The target is BolA-like protein 3 from Rhabditidae.

Target sequence: MIRSARQALFASFRLHSSCCGHELTAAEQKMKEMLEKGIEGCTKVEVHDISNGCGSMYDVVVEATSFKGKAKVAQHKIVTGILREQIKDMHGLTIKTKAAS

Starting nanobody, numbered sequentially along the chain: EVQLVESGGGLVQPGGSLRLSCAASGRLSSASPMAWYRQAPGKGRELVAGIYLVDMIHYADSVKGRFTISRDNAKNTLYLQMNSLRPEDTAVYYCAASRRFVVAFGGTADGLFDYWGQGTLVTVSS

Predicted structure:
């Protein structure tokens, strides 16, 4: 019995059959944690791979109390600044931010 | 509803220049993402340049130093100044825009931009 064949088959069909929104990938989870750590007063952080697991395209949503009084552009630049190393491996990214009350 | 109309394409000799315009109708803000894409015959559509977050500009490596993207918010118009044109710049050039805050660095445009123009043909030939 081949252990490497088990891992290849497991990764192929189980990842293929997963519904989106149930579990974060390792990359999604890492970026979520980076945003939560880097932005004071986070009330919502979502990171979603929109390239079907290829890691090239992401949706990012951040709501935080520290965004109060900042223009939308400034809020978005904070997000891209925290993720600047991850962005190097992306083809694109969508960003939504909101100041939490 | 946003409508985009490109103009300024044409036939030009290698080393020449063209300025493309994209007139936007409808509601876009100065922070709305806009970009130029191009599609050469038999090839996929590729990013040329984008302007994001008011002042964040990205150029494809193949056009960097030769092309300049700019926006005139008073006229609701996006421009692409193309200098030192080469035969490989021959393509249909498309203007794209979004009301979402997107940033594109490469790849296909599917899912990033909501609005597209009909395209304008640029032919660089001696």
């Amino acid at each position: 019995m081949i252990r490497s064949a088990r891992q290849a088959l497991f990764a192929s069909f189980r990842l293929h059959s997963s519904c989106c929104g149930h579990e974060l990938t390792a990359a999604e989870q890492k970026m979520k944690e980076m945003l939560e750590k880097g932005i004071e007063g986070c009330t919502k952080v979502e990171v979603h791979d929109i390239s079907n697991g290829c890691g090239s395209m992401y949706d990012v949503v951040v709501e935080a109390t520290s965004f109060k009084g900042k223009a939308k552009v400034a809020q978005h630049k904070i997000v891209t600044g925290i993720l600047r190393e991850q962005i190097k491996d992306m083809h694109g990214l969508t960003i939504k931010t909101k100041a939490a009350s | 509803e946003v409508q985009l109309v490109e103009s300024g394409g044409g036939l030009v000799q290698p080393g020449g220049s063209l300025r493309l315009s994209c007139a936007a109708s409808g509601r876009l803000s100065s922070a709305s993402p806009m970009a130029w894409y191009r599609q050469a015959p038999g090839k996929g559509r590729e990013l040329v340049a984008g302007i994001y977050l008011v002042d964040m500009i990205h150029y494809a490596d193949s056009v960097k130093g030769r092309f300049t993207i700019s926006r005139d918010n008073a006229k609701n118009t996006l421009y692409l100044q193309m200098n030192s044109l080469r035969p490989e710049d021959t393509a249909v050039y498309y203007c794209a825009a979004s009301r979402r805050f997107v940033v594109a660095f490469g790849g296909t445009a599917d899912g990033l931009f909501d609005y597209w123009g009909q395209g304008t043909l640029v032919t660089v030939s001696s």

All structures and effects on binding described here are computational predictions, not measurements.

## Variant 1: p.Ala104Tyr

The substitution p.Ala104Tyr, in the binder's CDR3, is predicted to impair binding relative to the starting design, which remains the incumbent. Alanine only grazes target His91 and Gly92, and with tyrosine the binder cannot be placed reliably. There may be too little room here for an aromatic ring.

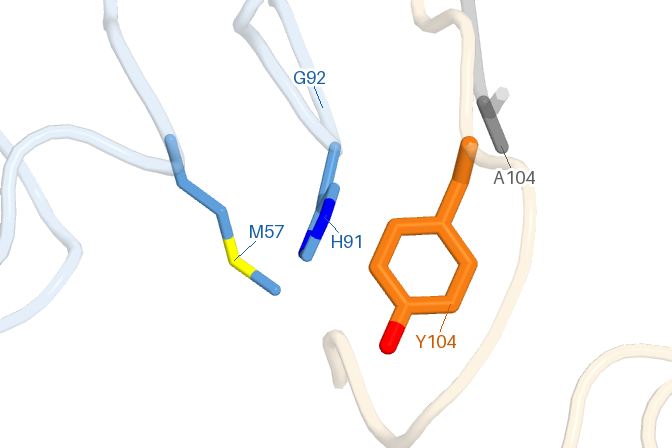
The p.Ala104Tyr site, with the old side chain in gray, the new one in orange, and target Met57, His91 and Gly92 in blue. Throughout, dashed lines are the polar contacts of just the one model drawn; the text counts only contacts that most of the models share.

## Variant 2: p.Asp55Asn

In CDR2, p.Asp55Asn is expected to reduce affinity and is not kept. Aspartate forms a salt bridge with target Lys77, whereas the asparagine variant has no dependable bound structure. Because the two side chains are similar in size, the negative charge is probably what matters.

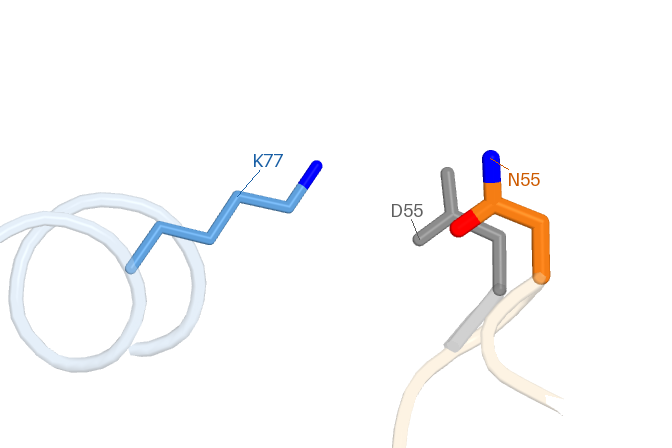
Close-up of p.Asp55Asn with target Lys77.

## Variant 3: p.Gly106Leu

The CDR3 substitution p.Gly106Leu is predicted to diminish binding, so the incumbent stands. Glycine makes a backbone-to-backbone hydrogen bond with target His91. The leucine variant's placement is uncertain, but a branched, wholly nonpolar side chain may be a poor match for this target loop.

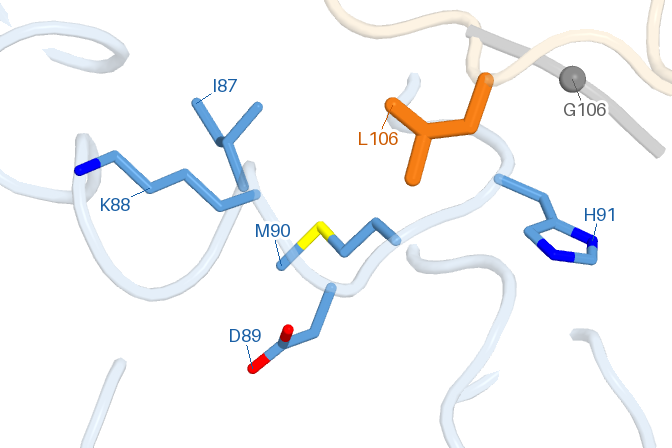
The p.Gly106Leu site with target residues Ile87 through His91.

## Variant 4: p.Val102Ser

Also in CDR3, p.Val102Ser is predicted to impair binding and is set aside. Valine rests against Thr94 in a target strand, and no convincing complex emerges with serine. Serine offers less nonpolar surface and favors an extended backbone less, either of which could account for the loss.

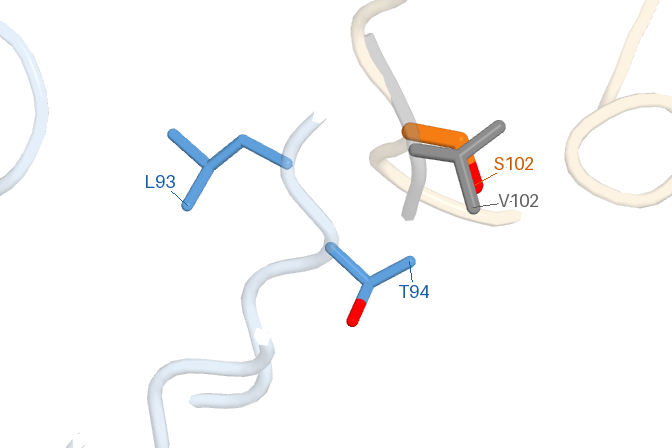
View of p.Val102Ser alongside target Leu93 and Thr94.

## Variant 5: p.Gly107Thr

Predicted binding is essentially unchanged by p.Gly107Thr in CDR3, and the incumbent keeps glycine. Glycine brushes target His91, while threonine finds no consistent partner, suggesting a peripheral position. Binder Val102 also loses its packing against target Thr94, without an evident net cost.

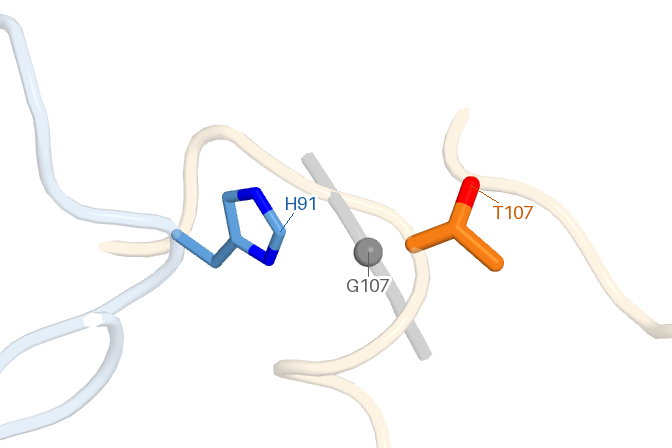
Close-up of p.Gly107Thr with target His91.

## Variant 6: p.Leu112Lys

The substitution p.Leu112Lys, later in CDR3, is expected to reduce affinity and is dropped. Leucine lies against target Met57, whereas the lysine variant has no well-defined binding geometry. A likely cost is the introduction of a charge into a hydrophobic contact.

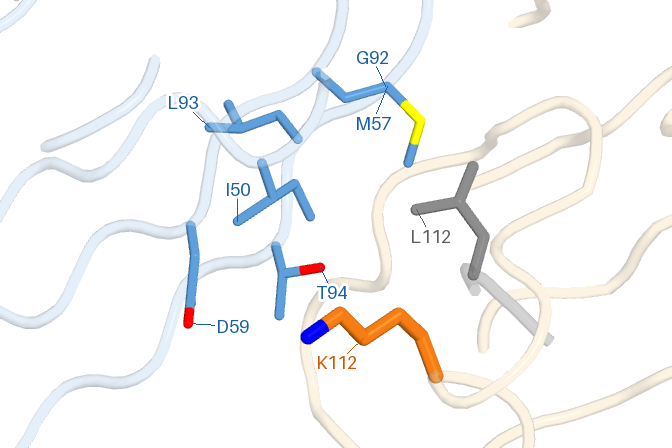
The p.Leu112Lys site with target residues including Met57, Asp59, Gly92 and Thr94.

## Variant 7: p.Arg100Asn

With p.Arg100Asn in CDR3, affinity is expected to stay about the same, and the incumbent is retained. Arginine makes only glancing contact with target Thr94, as asparagine does with target Lys96. Binder Leu53 and Leu112 lose their packing against target His76 and Met57, respectively. Neither these contacts nor the arginine's charge appears essential in this setting.

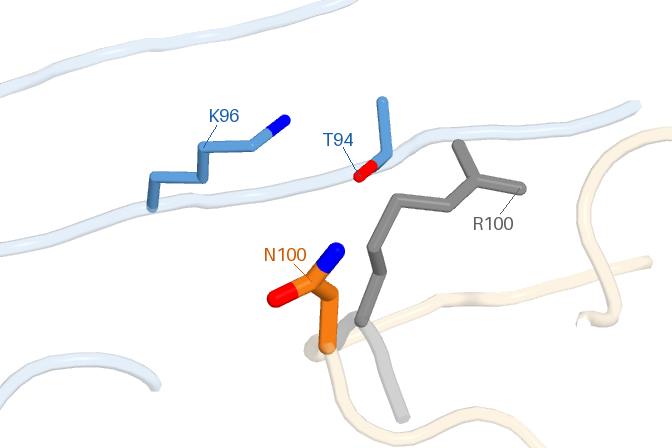
View of p.Arg100Asn with target Thr94 and Lys96.

## Variant 8: p.Phe105Glu

Introducing p.Phe105Glu into CDR3 is predicted to diminish binding, and phenylalanine stays. Its ring sits against target Ile87, His91 and Gly92, while its backbone hydrogen-bonds to that of His91. Glutamate yields no trustworthy bound arrangement, plausibly because a carboxylate is costly to bury beside the nonpolar Ile87.

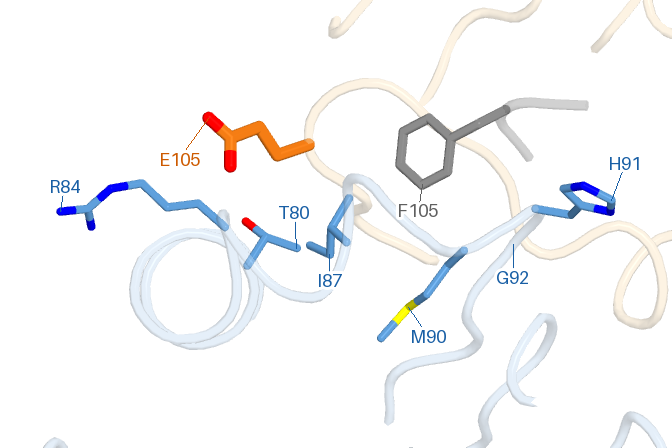
The p.Phe105Glu variant laid onto the incumbent's pose, with target residues including Ile87, His91 and Gly92.

## Variant 9: p.Leu53Thr

The CDR2 substitution p.Leu53Thr is predicted to leave binding much as it is and is not adopted. Leucine contacts His76 and Lys77 on a target helix, and threonine instead meets target Val73. The new packing may compensate for the old.

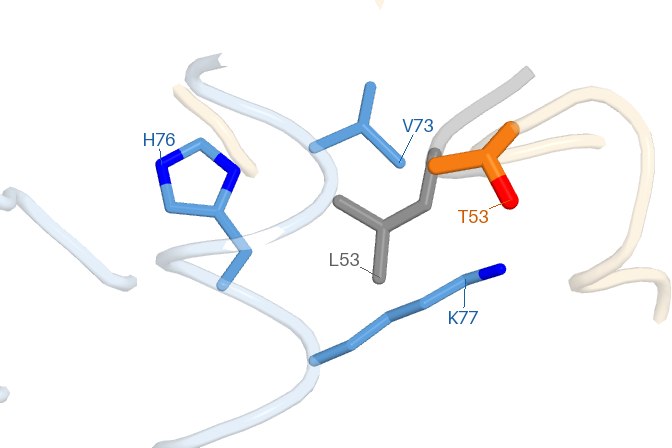
The p.Leu53Thr site with target Val73, His76 and Lys77.

## Variant 10: p.Gly106Arg

In CDR3, p.Gly106Arg is predicted to improve binding, and this variant becomes the incumbent. Arginine preserves the backbone hydrogen bond to target His91 and adds packing against that residue. Elsewhere, binder Thr108 gains a hydrogen bond to His91 and binder Leu53 reaches target Thr80, while binder Leu112 loses its packing with target Met57.

Since leucine fares worse than glycine here, bulk alone is an unlikely explanation. Arginine may suit the site because its flexible chain can lie along the histidine while its charged end stays solvated.

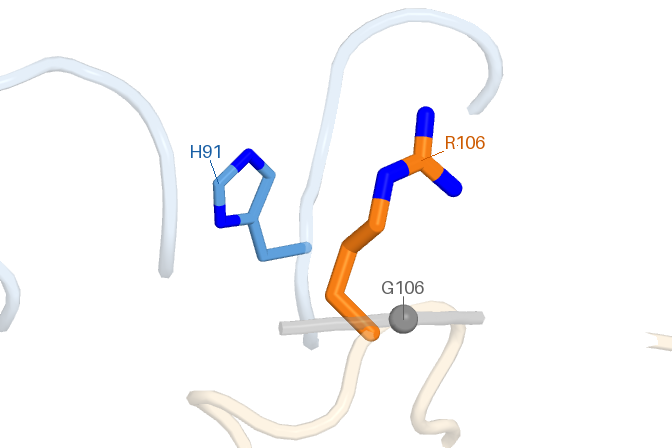
Close-up of p.Gly106Arg with target His91.

## Variant 11: p.Phe101Lys

The CDR3 substitution p.Phe101Lys is predicted to impair binding severely and is rejected. In the incumbent, phenylalanine nestles against target His76 and Ile95 and shares a backbone hydrogen bond with Ile95. With lysine, the binder cannot be positioned with confidence. The ring probably bridges the target's helix and strand in a way that a slender, charged side chain cannot.

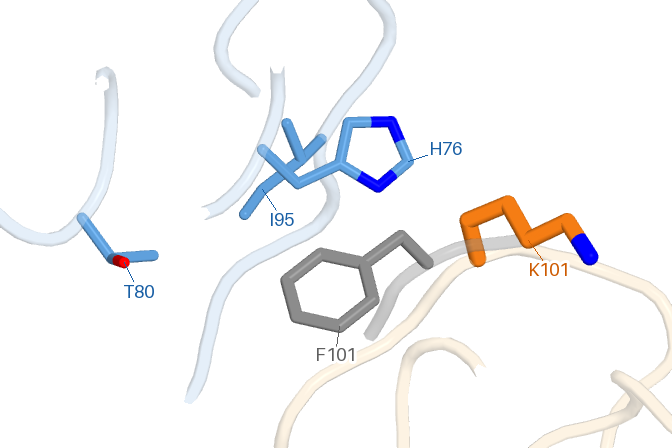
View of p.Phe101Lys with target His76, Thr80 and Ile95.

## Variant 12: p.Phe105Leu

The substitution p.Phe105Leu is expected to enhance affinity greatly and joins Arg106 in the new incumbent. Leucine retains the packing against target Ile87 and the backbone hydrogen bond to target His91, but gives up the ring's packing against His91. In CDR2, binder Val54 gains contact with target Val73. A smaller hydrophobic side chain may let the whole binder settle more favorably.

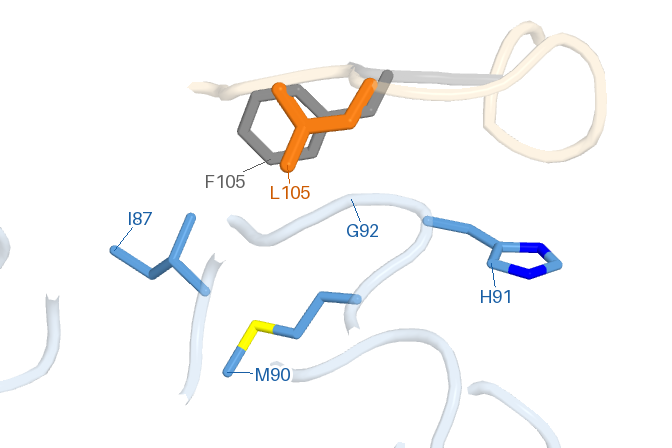
The p.Phe105Leu site with target Ile87, Met90, His91 and Gly92.

## Variant 13: p.Arg106Gly

The reversion p.Arg106Gly is predicted to diminish binding sharply, so arginine is retained. Glycine keeps the backbone hydrogen bond to target His91 but loses the packing against it. Binder Leu105 now leans on His91, and binder Val54 loses its contact with target Val73. The arginine side chain thus appears to remain valuable with leucine at position 105.

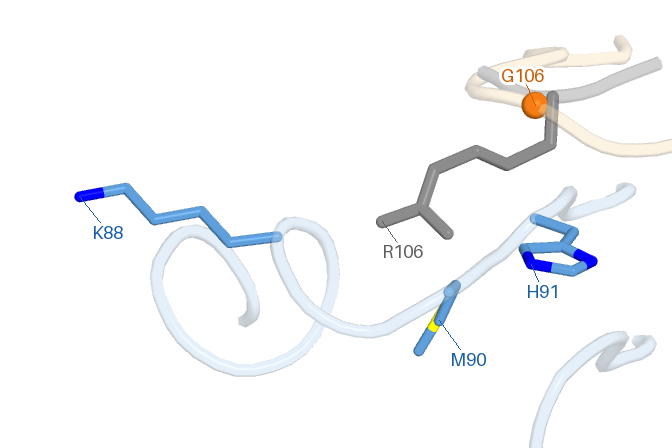
Close-up of p.Arg106Gly with target Lys88, Met90 and His91.

## Variant 14: p.Thr108Arg

In CDR3, p.Thr108Arg is expected to reduce affinity substantially and is discarded. Threonine hydrogen-bonds to target His91, whereas arginine only skims target Met57 and His91. A new hydrogen bond from binder Arg106 to the backbone of target Met90 does not make up the difference. Arginine may be too long to reproduce threonine's close polar contact.

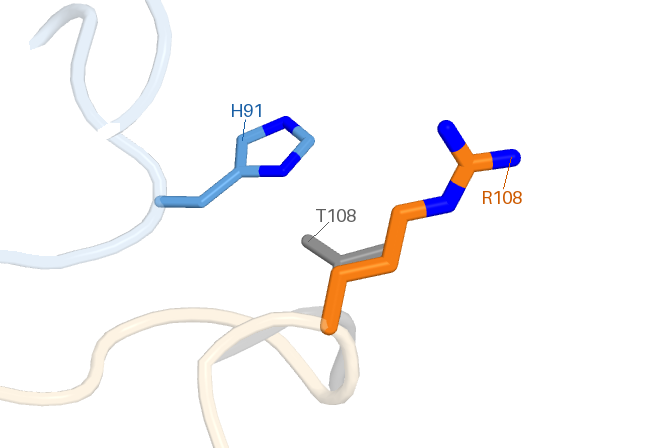
View of p.Thr108Arg with target His91.

## Variant 15: p.Ala104Leu

The substitution p.Ala104Leu is predicted to impair binding markedly, leaving the incumbent in place. Alanine has only marginal contact with target His91 and Gly92, yet leucine gives no reliable complex. Together with the tyrosine result, this suggests that the position needs to stay small.

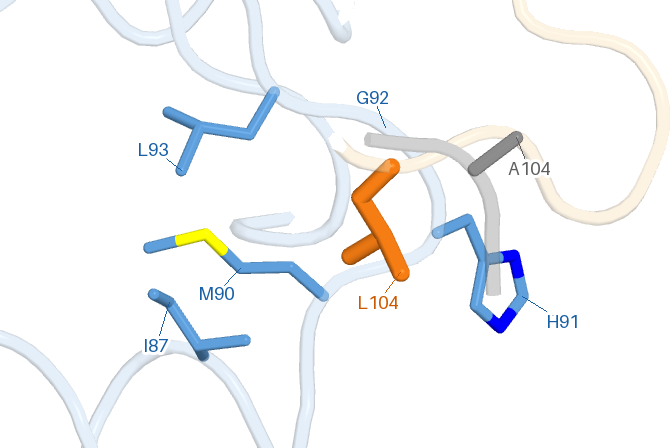
The p.Ala104Leu site with target Ile87 and Met90 through Leu93.

## Variant 16: p.Leu105Tyr

Introducing p.Leu105Tyr is predicted to diminish binding greatly, and leucine stays. Like leucine, tyrosine contacts target Ile87 and hydrogen-bonds through its backbone to target His91. The losses lie in CDR2, where binder Leu53 and Val54 no longer pack against target Thr80 and Val73, respectively. As with phenylalanine, an aromatic ring here may keep CDR2 from seating fully on the helix.

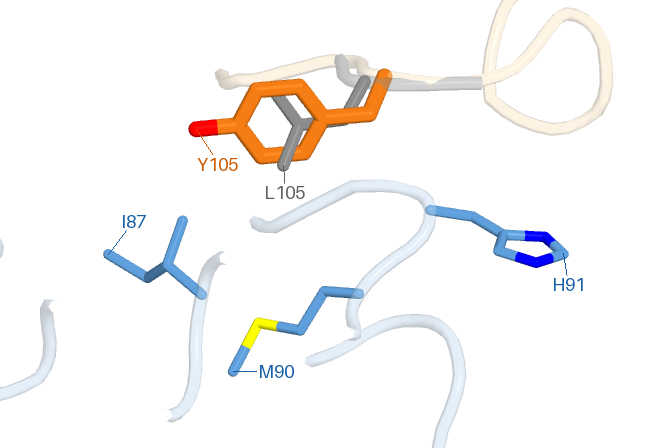
Close-up of p.Leu105Tyr with target Ile87, Met90 and His91.

## Variant 17: p.Val103Ile

The CDR3 substitution p.Val103Ile is predicted to boost binding and is carried into the incumbent. Valine pairs with target Leu93 through a backbone hydrogen bond. Isoleucine keeps that bond and also packs against Leu93, so its extra carbon probably adds hydrophobic contact while preserving the β-branched shape that suits strand pairing.

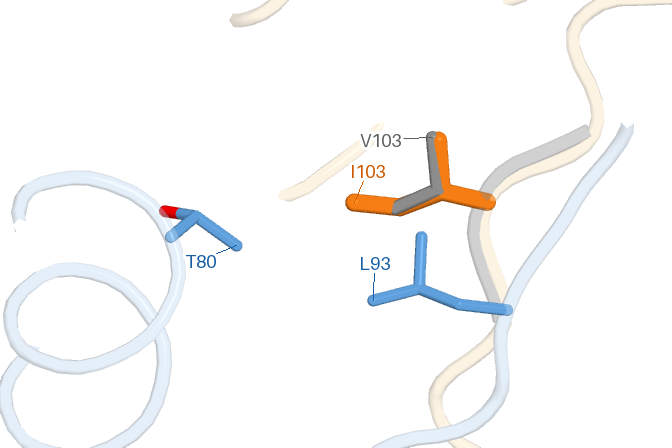
View of p.Val103Ile with target Thr80 and Leu93.

## Variant 18: p.Thr108Val

The substitution p.Thr108Val is expected to reduce affinity, and threonine is kept. Valine rests against target His91 but cannot form threonine's hydrogen bond to it. Because valine has nearly the same shape, with a methyl replacing the hydroxyl, the result points to that bond as the useful feature.

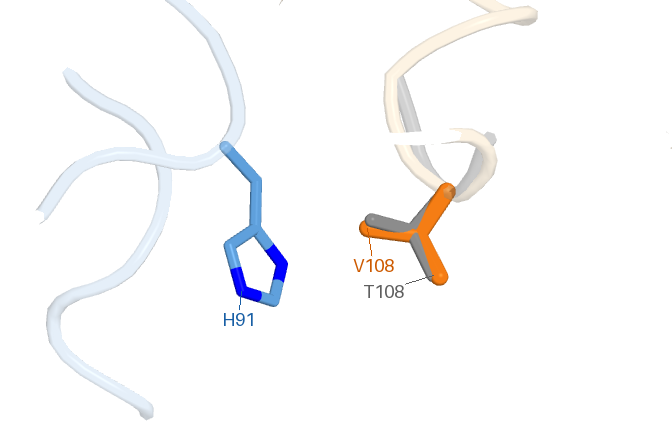
The p.Thr108Val site with target His91.

## The resulting design

The best design combines p.Val103Ile, p.Phe105Leu and p.Gly106Arg. Together they are predicted to improve binding greatly over the starting nanobody, and the interface is modelled with confidence.

Final sequence: EVQLVESGGGLVQPGGSLRLSCAASGRLSSASPMAWYRQAPGKGRELVAGIYLVDMIHYADSVKGRFTISRDNAKNTLYLQMNSLRPEDTAVYYCAASRRFVIALRGTADGLFDYWGQGTLVTVSS

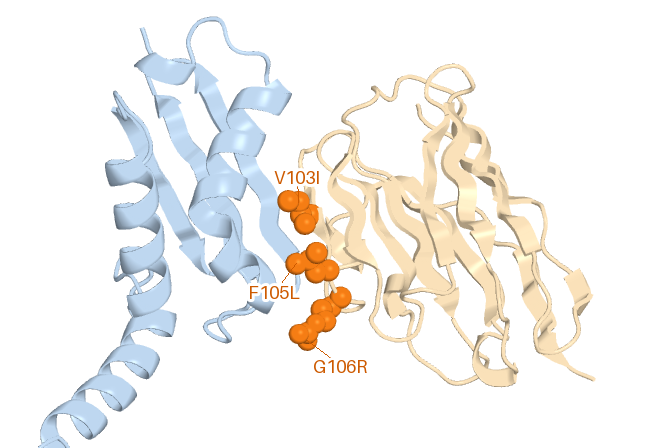
The whole final complex, with the target in pale blue, the binder in pale orange, and binder Ile103, Leu105 and Arg106 as orange spheres.

## What the predictions favor

The predictions favor a CDR3 whose backbone pairs with the target's, joining binder positions 101 and 103 to target Ile95 and Leu93, and positions 105 and 106 to target His91. Hydrophobic side chains support this pairing: phenylalanine at 101 against target His76 and Ile95, valine at 102 against target Thr94, isoleucine at 103 against target Leu93, and leucine at 105 against target Ile87. Around target His91, the preferred binder residues are Arg106 and Thr108, both of which hydrogen-bond to it in the final model. Binder Leu112, which ends up against target Gly92, appears best left nonpolar.

In CDR2, the predictions favor a negative charge at 55 opposite target Lys77, with binder Leu53 and Val54 lying along the same helix. Binder positions 53, 100 and 107 each tolerate the one alternative tried.

The changes the predictions disfavor in the binder are added bulk at 104, aromatic or acidic residues at 105, lysine at 101 or 112, serine at 102, glycine or leucine at 106, and loss of either the charge at 55 or the hydroxyl at 108.